Client: The target is a bacterial helix-turn-helix conjugative transposon-like domain-containing protein.

Target sequence: MDKDQKHIPFAVIVAATNGDETAIQEILDFYDGYISKLSLRKLYDEYGNVYMVVDSELKGRIQAAVMDMIANFEIVVI

Starting antibody Fv: VH: EVQLQQSGPVLVKPGASVKMSCKASGYTSTLALFNWVKQSRGKSLEWLGLIIFQLESTTYNQKFRGKATLTVDKSSSTAYMELNSLTSEDSAVYYCAREDILLGYMSYWGQGTLVTVSA VL: DIVMTQSHKFMSTSVGDRVSITCKASQDIGSQLAWFQQKPGQSPKLLIYSADDRFTGVPDRFTGSGSGTDFTFTISSVQAEDLAVYYCQQNYGQVETFGAGTKLELK

Modelled complex:
């Protein structure tokens, strides 16, 4: 995630709610650092060494939940 | 609109376990992240960990691994924390706090559960 | 763990004064910092997130600034109800950490 980018542009949100795949990917990229942090787990190799790795299945489930929440936004045009 | 109601204060002996609850109301189909935060008397806040309610996925502060266990009951919209092998150092107020995953910060807090461990 | 340092445990002020509370992170955390207010007998309340964004319903007199390692929380004109302990918190690391708090007191 770009440390200087703090908000998703409104136009990107609107496009994503309409199924625009590029906009959807931009939103997932925006959240990638945070979702990855939530998806870390410890793995142990056969020698007992510990690694912090991203659980890709958990990450995918969190990404899907984020997209589901965005798909349920009600966009109001004033 | 999100409200978190925590279970009442407890007085326990050293060595015992306690399980406290955090019941959520007033929200719908969002991914709910329940954080737990300890505050000892006159001290700062310590983050113990979180549980992703829908996924039951936990992340623990290493300091509290083995001490705290986070669980959920989806049918009652309730998150739980169990503390084991209690000592006087575990006496504190324990908060649950919900974060909105789109925000990423603890925006809704329960009222706290006072745990007192006395010999 | 990322250590969050608030250099002053106490700050004395008067109603109407401008006050600034500082927080320093032990490593670069970008803008992933929040400020919480805690009044006696109450749970913490989120005031500022992402270093400088006000949470819903938070008055304009509360502002945040900074990025990287040095962060500032400012009350532009202190009111009596602003007397509380203020905590900074980072969510950049997997383990979230708080500063020790700064208690704002009236002279």
């Amino acid at each position: 995630m770009d440390k200087d980018q703090k908000h998703i542009p409104f136009a990107v949100i609107v496009a994503a709610t309409n199924g625009d795949e590029t906009a959807i990917q931009e939103i997932l990229d925006f959240y990638d650092g945070y979702i990855s942090k939530l998806s870390l787990r410890k793995l142990y190799d056969e020698y007992g060494n510990v690694y912090m790795v991203v659980d890709s299945e958990l990450k995918g489930r969190i990404q899907a939940a984020v997209m589901d929440m965005i798909a349920n936004f009600e966009i109001v045009v004033i | 609109e999100v409200q978190l109601q925590q279970s009442g204060p407890v007085l326990v002996k050293p060595g015992a376990s306690v399980k406290m609850s955090c019941k959520a109301s007033g929200y719908t189909s969002t991914l709910a992240l329940f954080n737990w935060v300890k505050q000892s008397r006159g001290k700062s806040l310590e983050w113990l960990g979180l549980i992703i309610f829908q996924l039951e996925s936990t992340t623990y502060n290493q300091k509290f691994r083995g001490k705290a266990t986070l669980t959920v009951d989806k049918s009652s919209s309730t998150a739980y924390m169990e503390l084991n092998s209690l000592t006087s150092e575990d006496s504190a107020v324990y908060y649950c706090a919900r974060e909105d995953i789109l925000l990423g910060y603890m925006s809704y807090w329960g009222q706290g559960t006072l745990v007192t461990v006395s010999a | 763990d990322i250590v969050m340092t608030q250099s002053h445990k106490f700050m004395s002020t008067s109603v109407g004064d401008r006050v600034s509370i500082t927080c320093k992170a032990s490593q670069d955390i970008g803008s992933q910092l929040a400020w919480f207010q805690q009044k006696p007998g109450q749970s913490p309340k989120l005031l500022i997130y992402s270093a400088d964004d006000r949470f819903t319903g938070v008055p304009d007199r509360f502002t945040g600034s900074g990025s990287g390692t040095d962060f500032t929380f400012t009350i532009s004109s202190v009111q009596a109800e602003d007397l509380a302990v203020y905590y900074c918190q980072q969510n950049y690391g997997q383990v979230e950490t708080f500063g020790a708090g700064t208690k704002l007191e009236l002279k």

Consultant: All structures and outcomes here are computed predictions, untested by experiment.

Client: Numbering the heavy (HC) and light (LC) chains each sequentially, can the LC S31E variant out-bind the starting baseline?

Consultant: No, it is predicted to tie. Glutamate keeps serine's contact with target Lys6 and adds a salt bridge, to no evident benefit. The baseline stays.

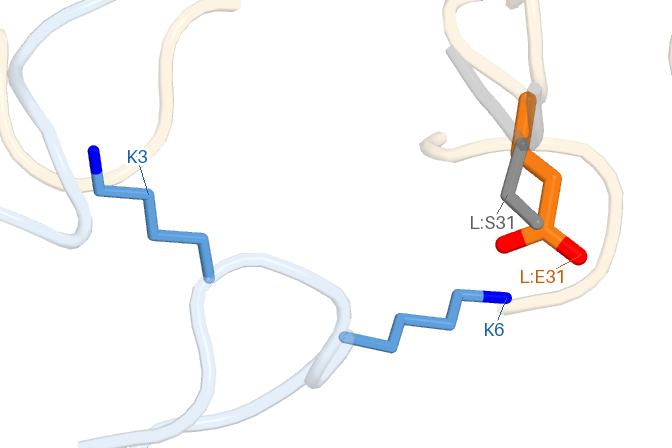
LC S31E near target Lys3 and Lys6, with the old side chain gray, the new orange and target residues blue. The close-ups each come from a single predicted structure, whose polar contacts are dashed; the text goes by what most predictions agree on, which may be fewer bonds.

Client: What's the likely effect of LC Q94N?

Consultant: Likely no real change. The shorter amide still rests against target Leu40, and glutamine is retained.

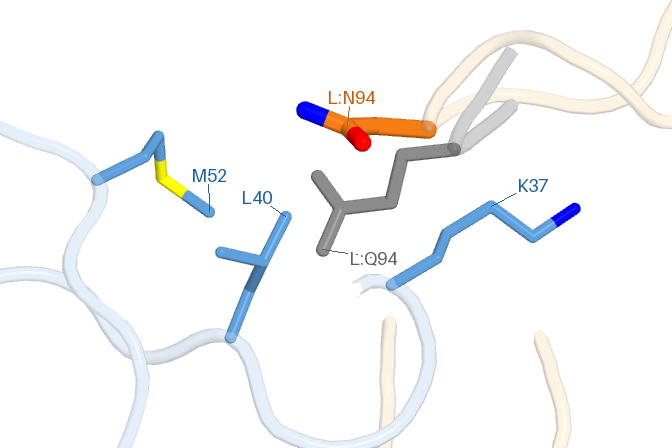
LC Q94N near target Lys37, Leu40 and Met52.

Client: Does HC L33M + L102F push affinity up or down?

Consultant: Neither direction, the predictions suggest. Both positions keep their partners, with methionine adding target Tyr34 and phenylalanine target Val66, but HC Ile101 loses target Leu38. Neither substitution carries forward from this round.

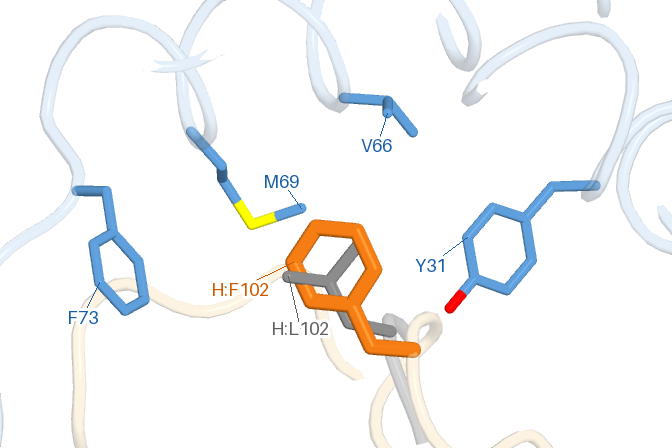
HC L102F among target Tyr31, Val66, Met69 and Phe73.

Client: What's the verdict on HC Q54R + LC S50D + LC Q94V?

Consultant: Neutral: predicted binding is unchanged, as is the baseline. Arginine reaches target Ala65 and pairs with Asp68, where glutamine had no stable partner. Aspartate preserves a backbone hydrogen bond to target Lys6, and valine trades target Leu40 for Met52.

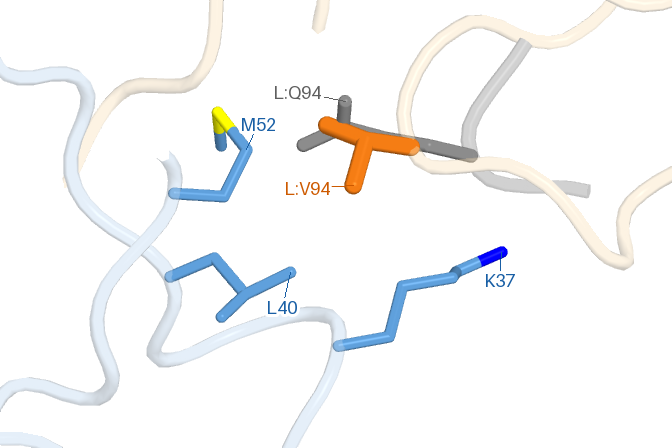
LC Q94V beside target Lys37, Leu40 and Met52.

Client: Can HC S29N + E99F out-bind the baseline?

Consultant: No, it is a computed tie, so neither stays. Asparagine, like serine, only grazes target Met69. Phenylalanine replaces glutamate's hydrogen bond to target Tyr34 with packing.

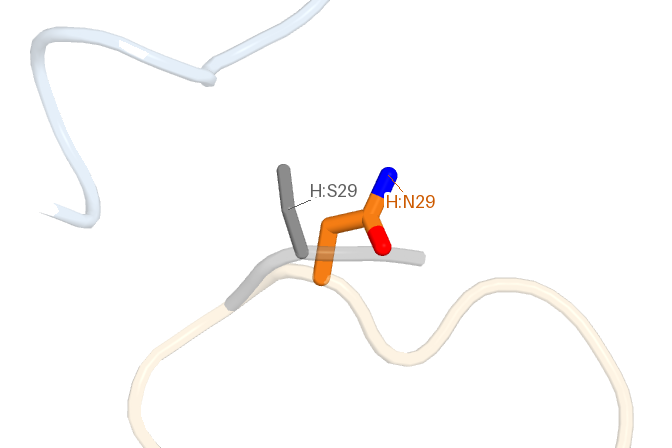
HC S29N, with the old binder overlaid on the new pose.

Client: What should I expect from HC S57E?

Consultant: A predicted gain in binding. Serine simply lay against target Leu58. Glutamate keeps that contact and forms salt bridges with target Arg41 and Arg61, suggesting that its reach and negative charge suit this basic patch. This becomes the baseline.

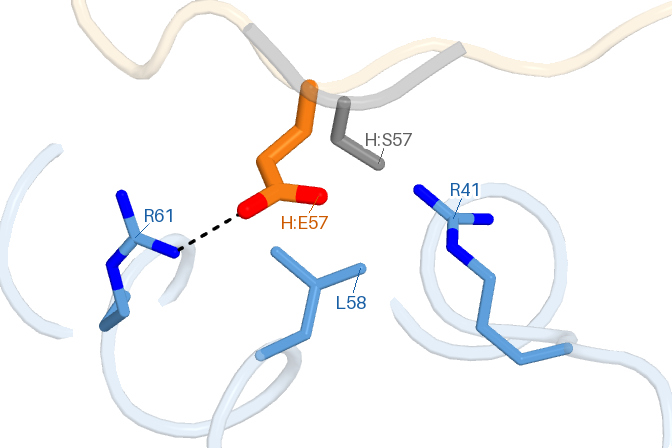
HC S57E with target Arg41, Leu58 and Arg61.

Client: Which way does HC L50D + LC D53N move affinity?

Consultant: Sharply down, by prediction, so both are dropped. Leucine covered target Leu38 and LC Asp53 hydrogen-bonded to target His7, but the variant cannot be placed reliably. Burying a charge against a leucine may be the problem, though neither substitution is tested alone.

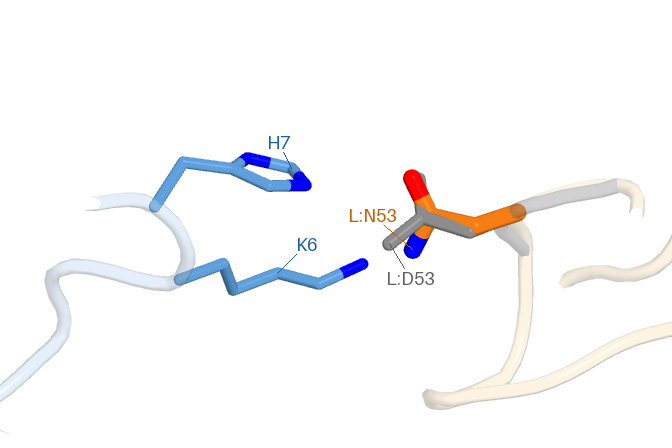
LC D53N overlaid on the earlier pose, near target Lys6 and His7.

Client: What's the verdict on HC L31R + HC L33M + LC D53Y?

Consultant: Unfavourable, with weaker predicted binding. Arginine keeps target Met69 but loses Ala65, while HC Ile101 leaves target Tyr34 and Leu38. That lost nonpolar packing may outweigh methionine's new contact with target Tyr34 and tyrosine's with target Lys6. The baseline holds.

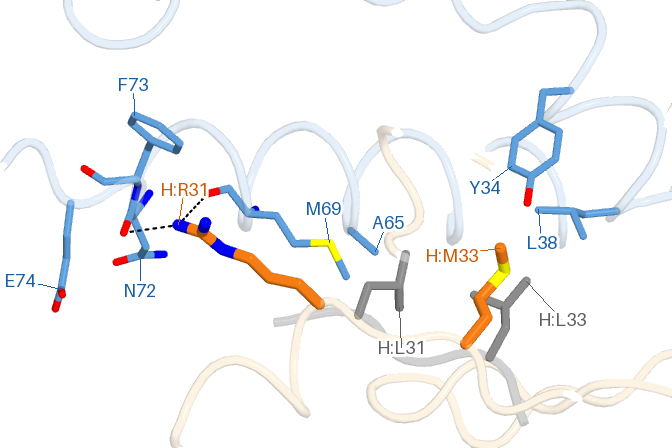
HC L31R + L33M near target Tyr34, Leu38, Ala65 and Met69.

Client: Can HC L102F + G104M beat the baseline?

Consultant: Yes, it is predicted to, and both carry forward. Phenylalanine keeps target Tyr31 and Met69 and adds Ile13 and Phe73. Where glycine only brushed target Tyr34, methionine lies against both tyrosines. Together they plausibly fill this hydrophobic surface better.

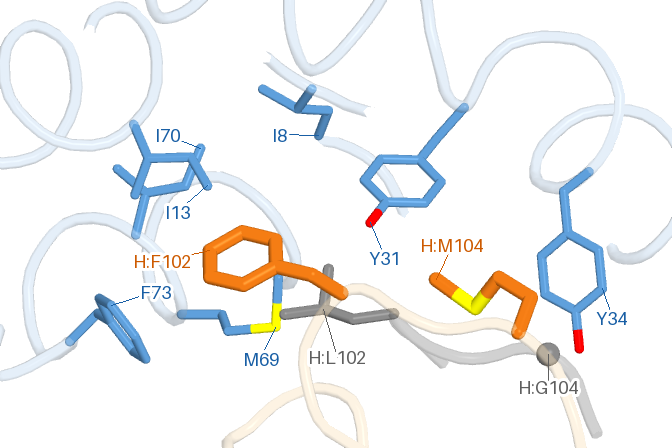
HC L102F + G104M among target Ile13, Tyr31, Tyr34, Met69 and Phe73.

Client: What's the likely effect of HC T30I + HC T58P + LC S31Y + LC G93S?

Consultant: A gain in modelled binding, giving a new baseline. Isoleucine exchanges threonine's hydrogen bonds for packing against target Tyr31, and proline preserves the backbone bond to target Arg41. The new tyrosine settles against target Asp2 and Lys6, while LC Ser93 loses glycine's backbone bond to target Lys37. No single substitution can take the credit.

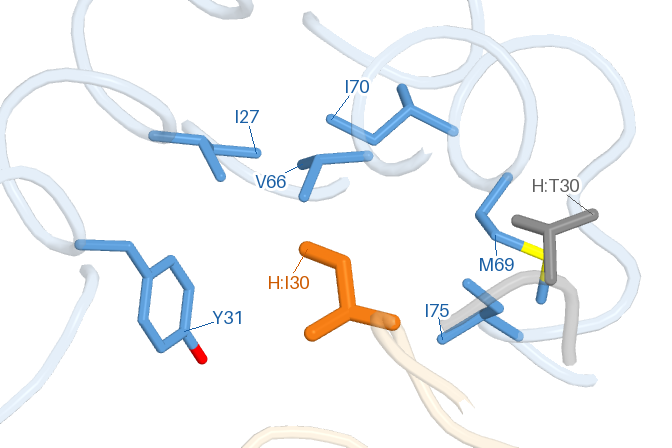
HC T30I near target Tyr31, Val66 and Met69, with the old binder overlaid on the new pose.

Client: In your opinion, does HC I52P + L55Y raise or lower affinity?

Consultant: It lowers predicted affinity, so neither stays. Proline meets target Leu38 instead of Ile62, and tyrosine gives up target Arg61 for Leu58. The binder shifts and HC Glu57 loses its salt bridge to target Arg41, which may contribute.

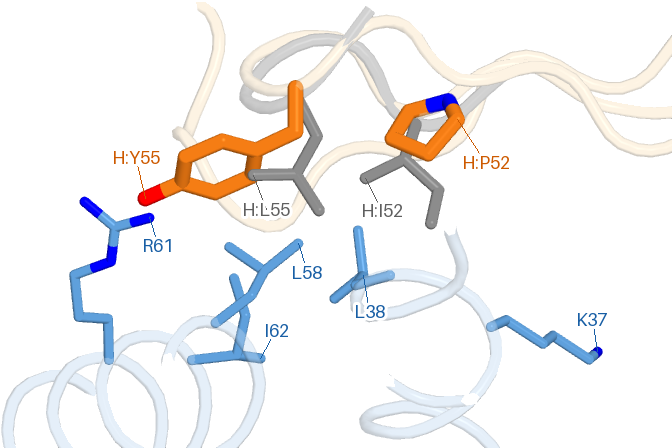
HC I52P + L55Y near target Leu38, Leu58, Arg61 and Ile62, with the old binder overlaid on the new pose.

Client: How do you judge HC M104P + LC Y31D?

Consultant: Neutral, with similar computed binding. Proline keeps target Tyr34 but loses target Tyr31, and aspartate leaves target Asp2 and only skims Lys6. The binder repositions, and new contacts from HC Glu99 and Ile101 to target Tyr34 perhaps compensate. The baseline stands.

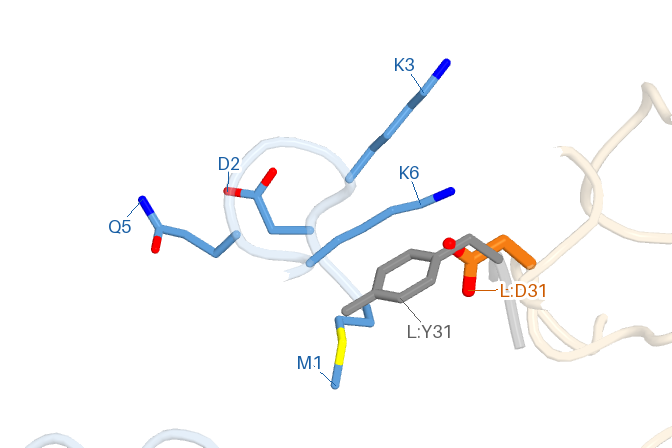
LC Y31D near target Asp2, Lys3 and Lys6.

Client: Can HC L55E + LC Y31H + LC Q32R out-bind the baseline?

Consultant: No, it is predicted to fall short and is set aside. In a shifted pose, the new glutamate loses target Ile62 and pairs with Arg61, while HC Glu57 loses that pairing. Histidine retains target Lys6 but not Asp2. Arginine replaces an unengaged glutamine and sits near target Lys37, possibly repelling it.

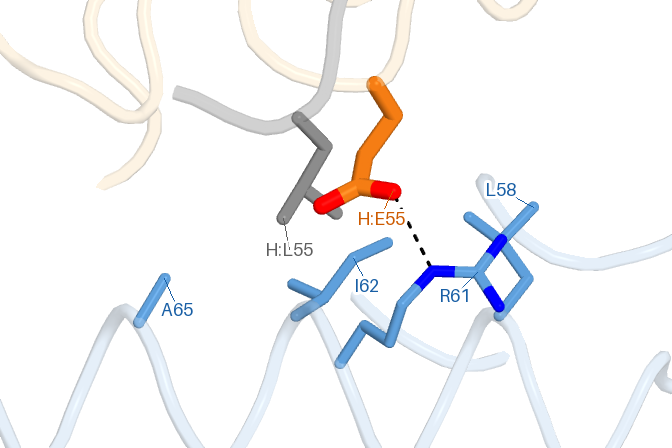
HC L55E among target Leu58, Arg61, Ile62 and Ala65.

Client: What's likely with HC L31F + HC L33V + LC Y31T?

Consultant: No real change is expected, so none is kept. As the pose moves, phenylalanine adds target Ala65 and Met69. However, the smaller valine scarcely reaches target Tyr34 and Leu38, and threonine loses target Asp2 and Lys6, so the effects may cancel.

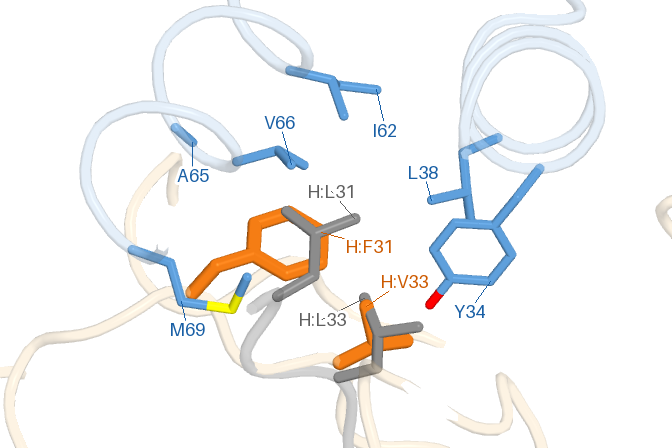
HC L31F + L33V near target Tyr34, Leu38, Ile62 and Met69.

Client: Does HC F34I + Y105F push affinity up or down?

Consultant: Up, in the predictions, and both join the baseline. Neither position has a stable target contact before or after, so the effect is presumably indirect. The binder resettles, moving HC Ile30 from target Tyr31 onto Asp68, Met69 and Asn72.

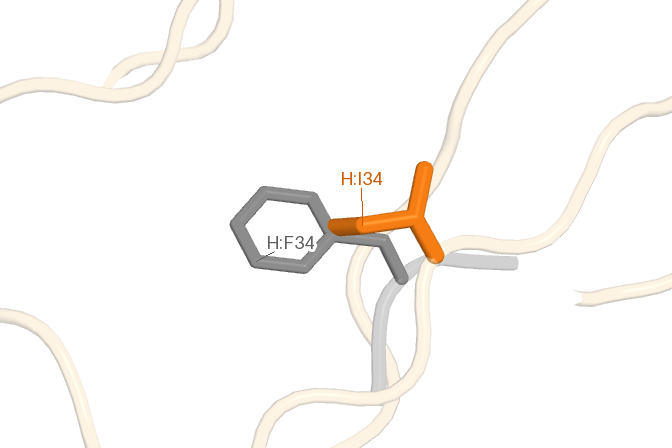
Close-up of HC F34I.

Client: What's the verdict on HC A32F + HC D100E + LC G30S?

Consultant: Favourable: predicted binding improves, and all are kept. Glutamate, like aspartate, only brushes target Tyr34, and the other positions remain unengaged. The contacts don't explain this gain.

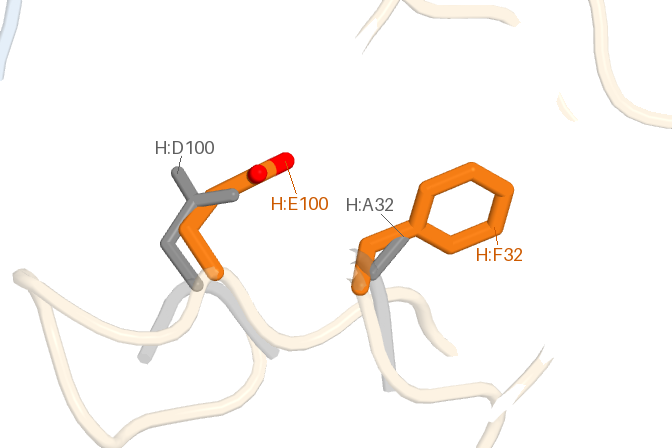
Close-up of HC A32F + D100E.

Client: Can HC L31F + HC P58W + HC M104L + LC S93E out-bind the baseline?

Consultant: No, its modelled binding is weaker. Phenylalanine adds target Met69, and the other substitutions keep their partners. Losses elsewhere may matter: HC Ile30 leaves target Ala65, LC Asn91 loses a hydrogen bond to target Lys37, and LC Gln94 stops packing against target Leu40. The baseline stays.

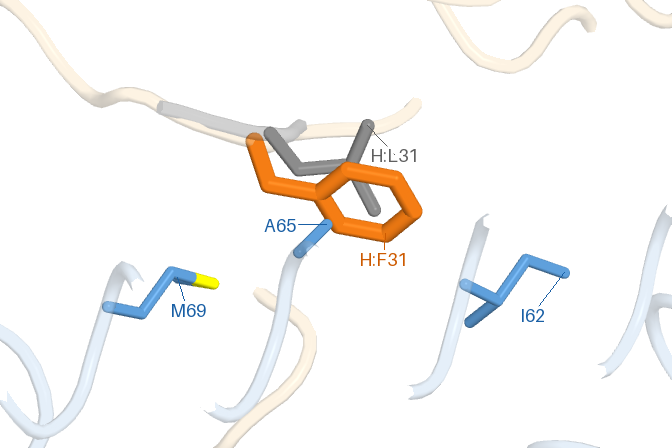
HC L31F beside target Ile62, Ala65 and Met69.

Client: Which design is best overall?

Consultant: The one carrying HC T30I + A32F + F34I + S57E + T58P + D100E + L102F + G104M + Y105F and LC G30S + S31Y + G93S. It is predicted to bind far better than the start, with a confidently modelled interface.

Its sequence: VH: EVQLQQSGPVLVKPGASVKMSCKASGYTSILFLINWVKQSRGKSLEWLGLIIFQLEEPTYNQKFRGKATLTVDKSSSTAYMELNSLTSEDSAVYYCAREEIFLMFMSYWGQGTLVTVSA VL: DIVMTQSHKFMSTSVGDRVSITCKASQDISYQLAWFQQKPGQSPKLLIYSADDRFTGVPDRFTGSGSGTDFTFTISSVQAEDLAVYYCQQNYSQVETFGAGTKLELK

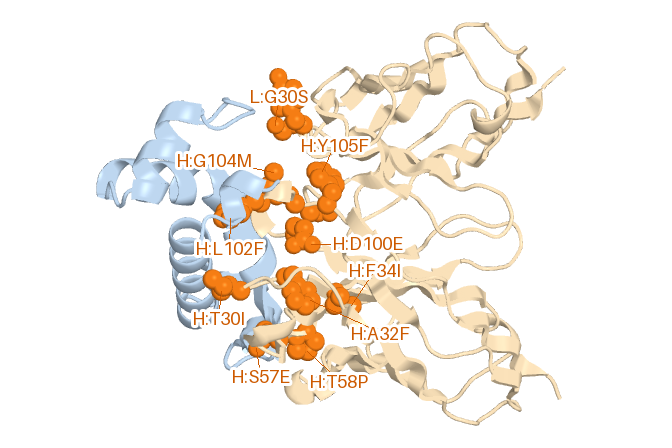
The final complex, with the target pale blue, the binder pale orange and substituted side chains as orange spheres.

Client: What does this target want from a binder?

Consultant: The predictions favour a hydrophobic centre against its helices. HC Ile101, Phe102 and Met104 together cover target Tyr31, Tyr34 and Met69. Aliphatic HC Ile30, Leu31, Leu33 and Ile52 extend that surface over target Leu38, Ile62 and Ala65, with HC Leu55 against target Arg61.

Around it, they favour complementary polar groups. HC Glu57, the only improvement isolated to one substitution, pairs with target Arg41. LC Asp52 and Asp53 meet target Lys6, while HC Glu99 hydrogen-bonds to target Tyr34 and LC Asn91 to target Lys37.

They caution against charge at HC positions 31, 50 and 55, arginine near target Lys37, and HC I52P + L55Y, although every warning comes from combined substitutions. An extra contact alone need not improve predicted binding, and residues away from the interface can matter too.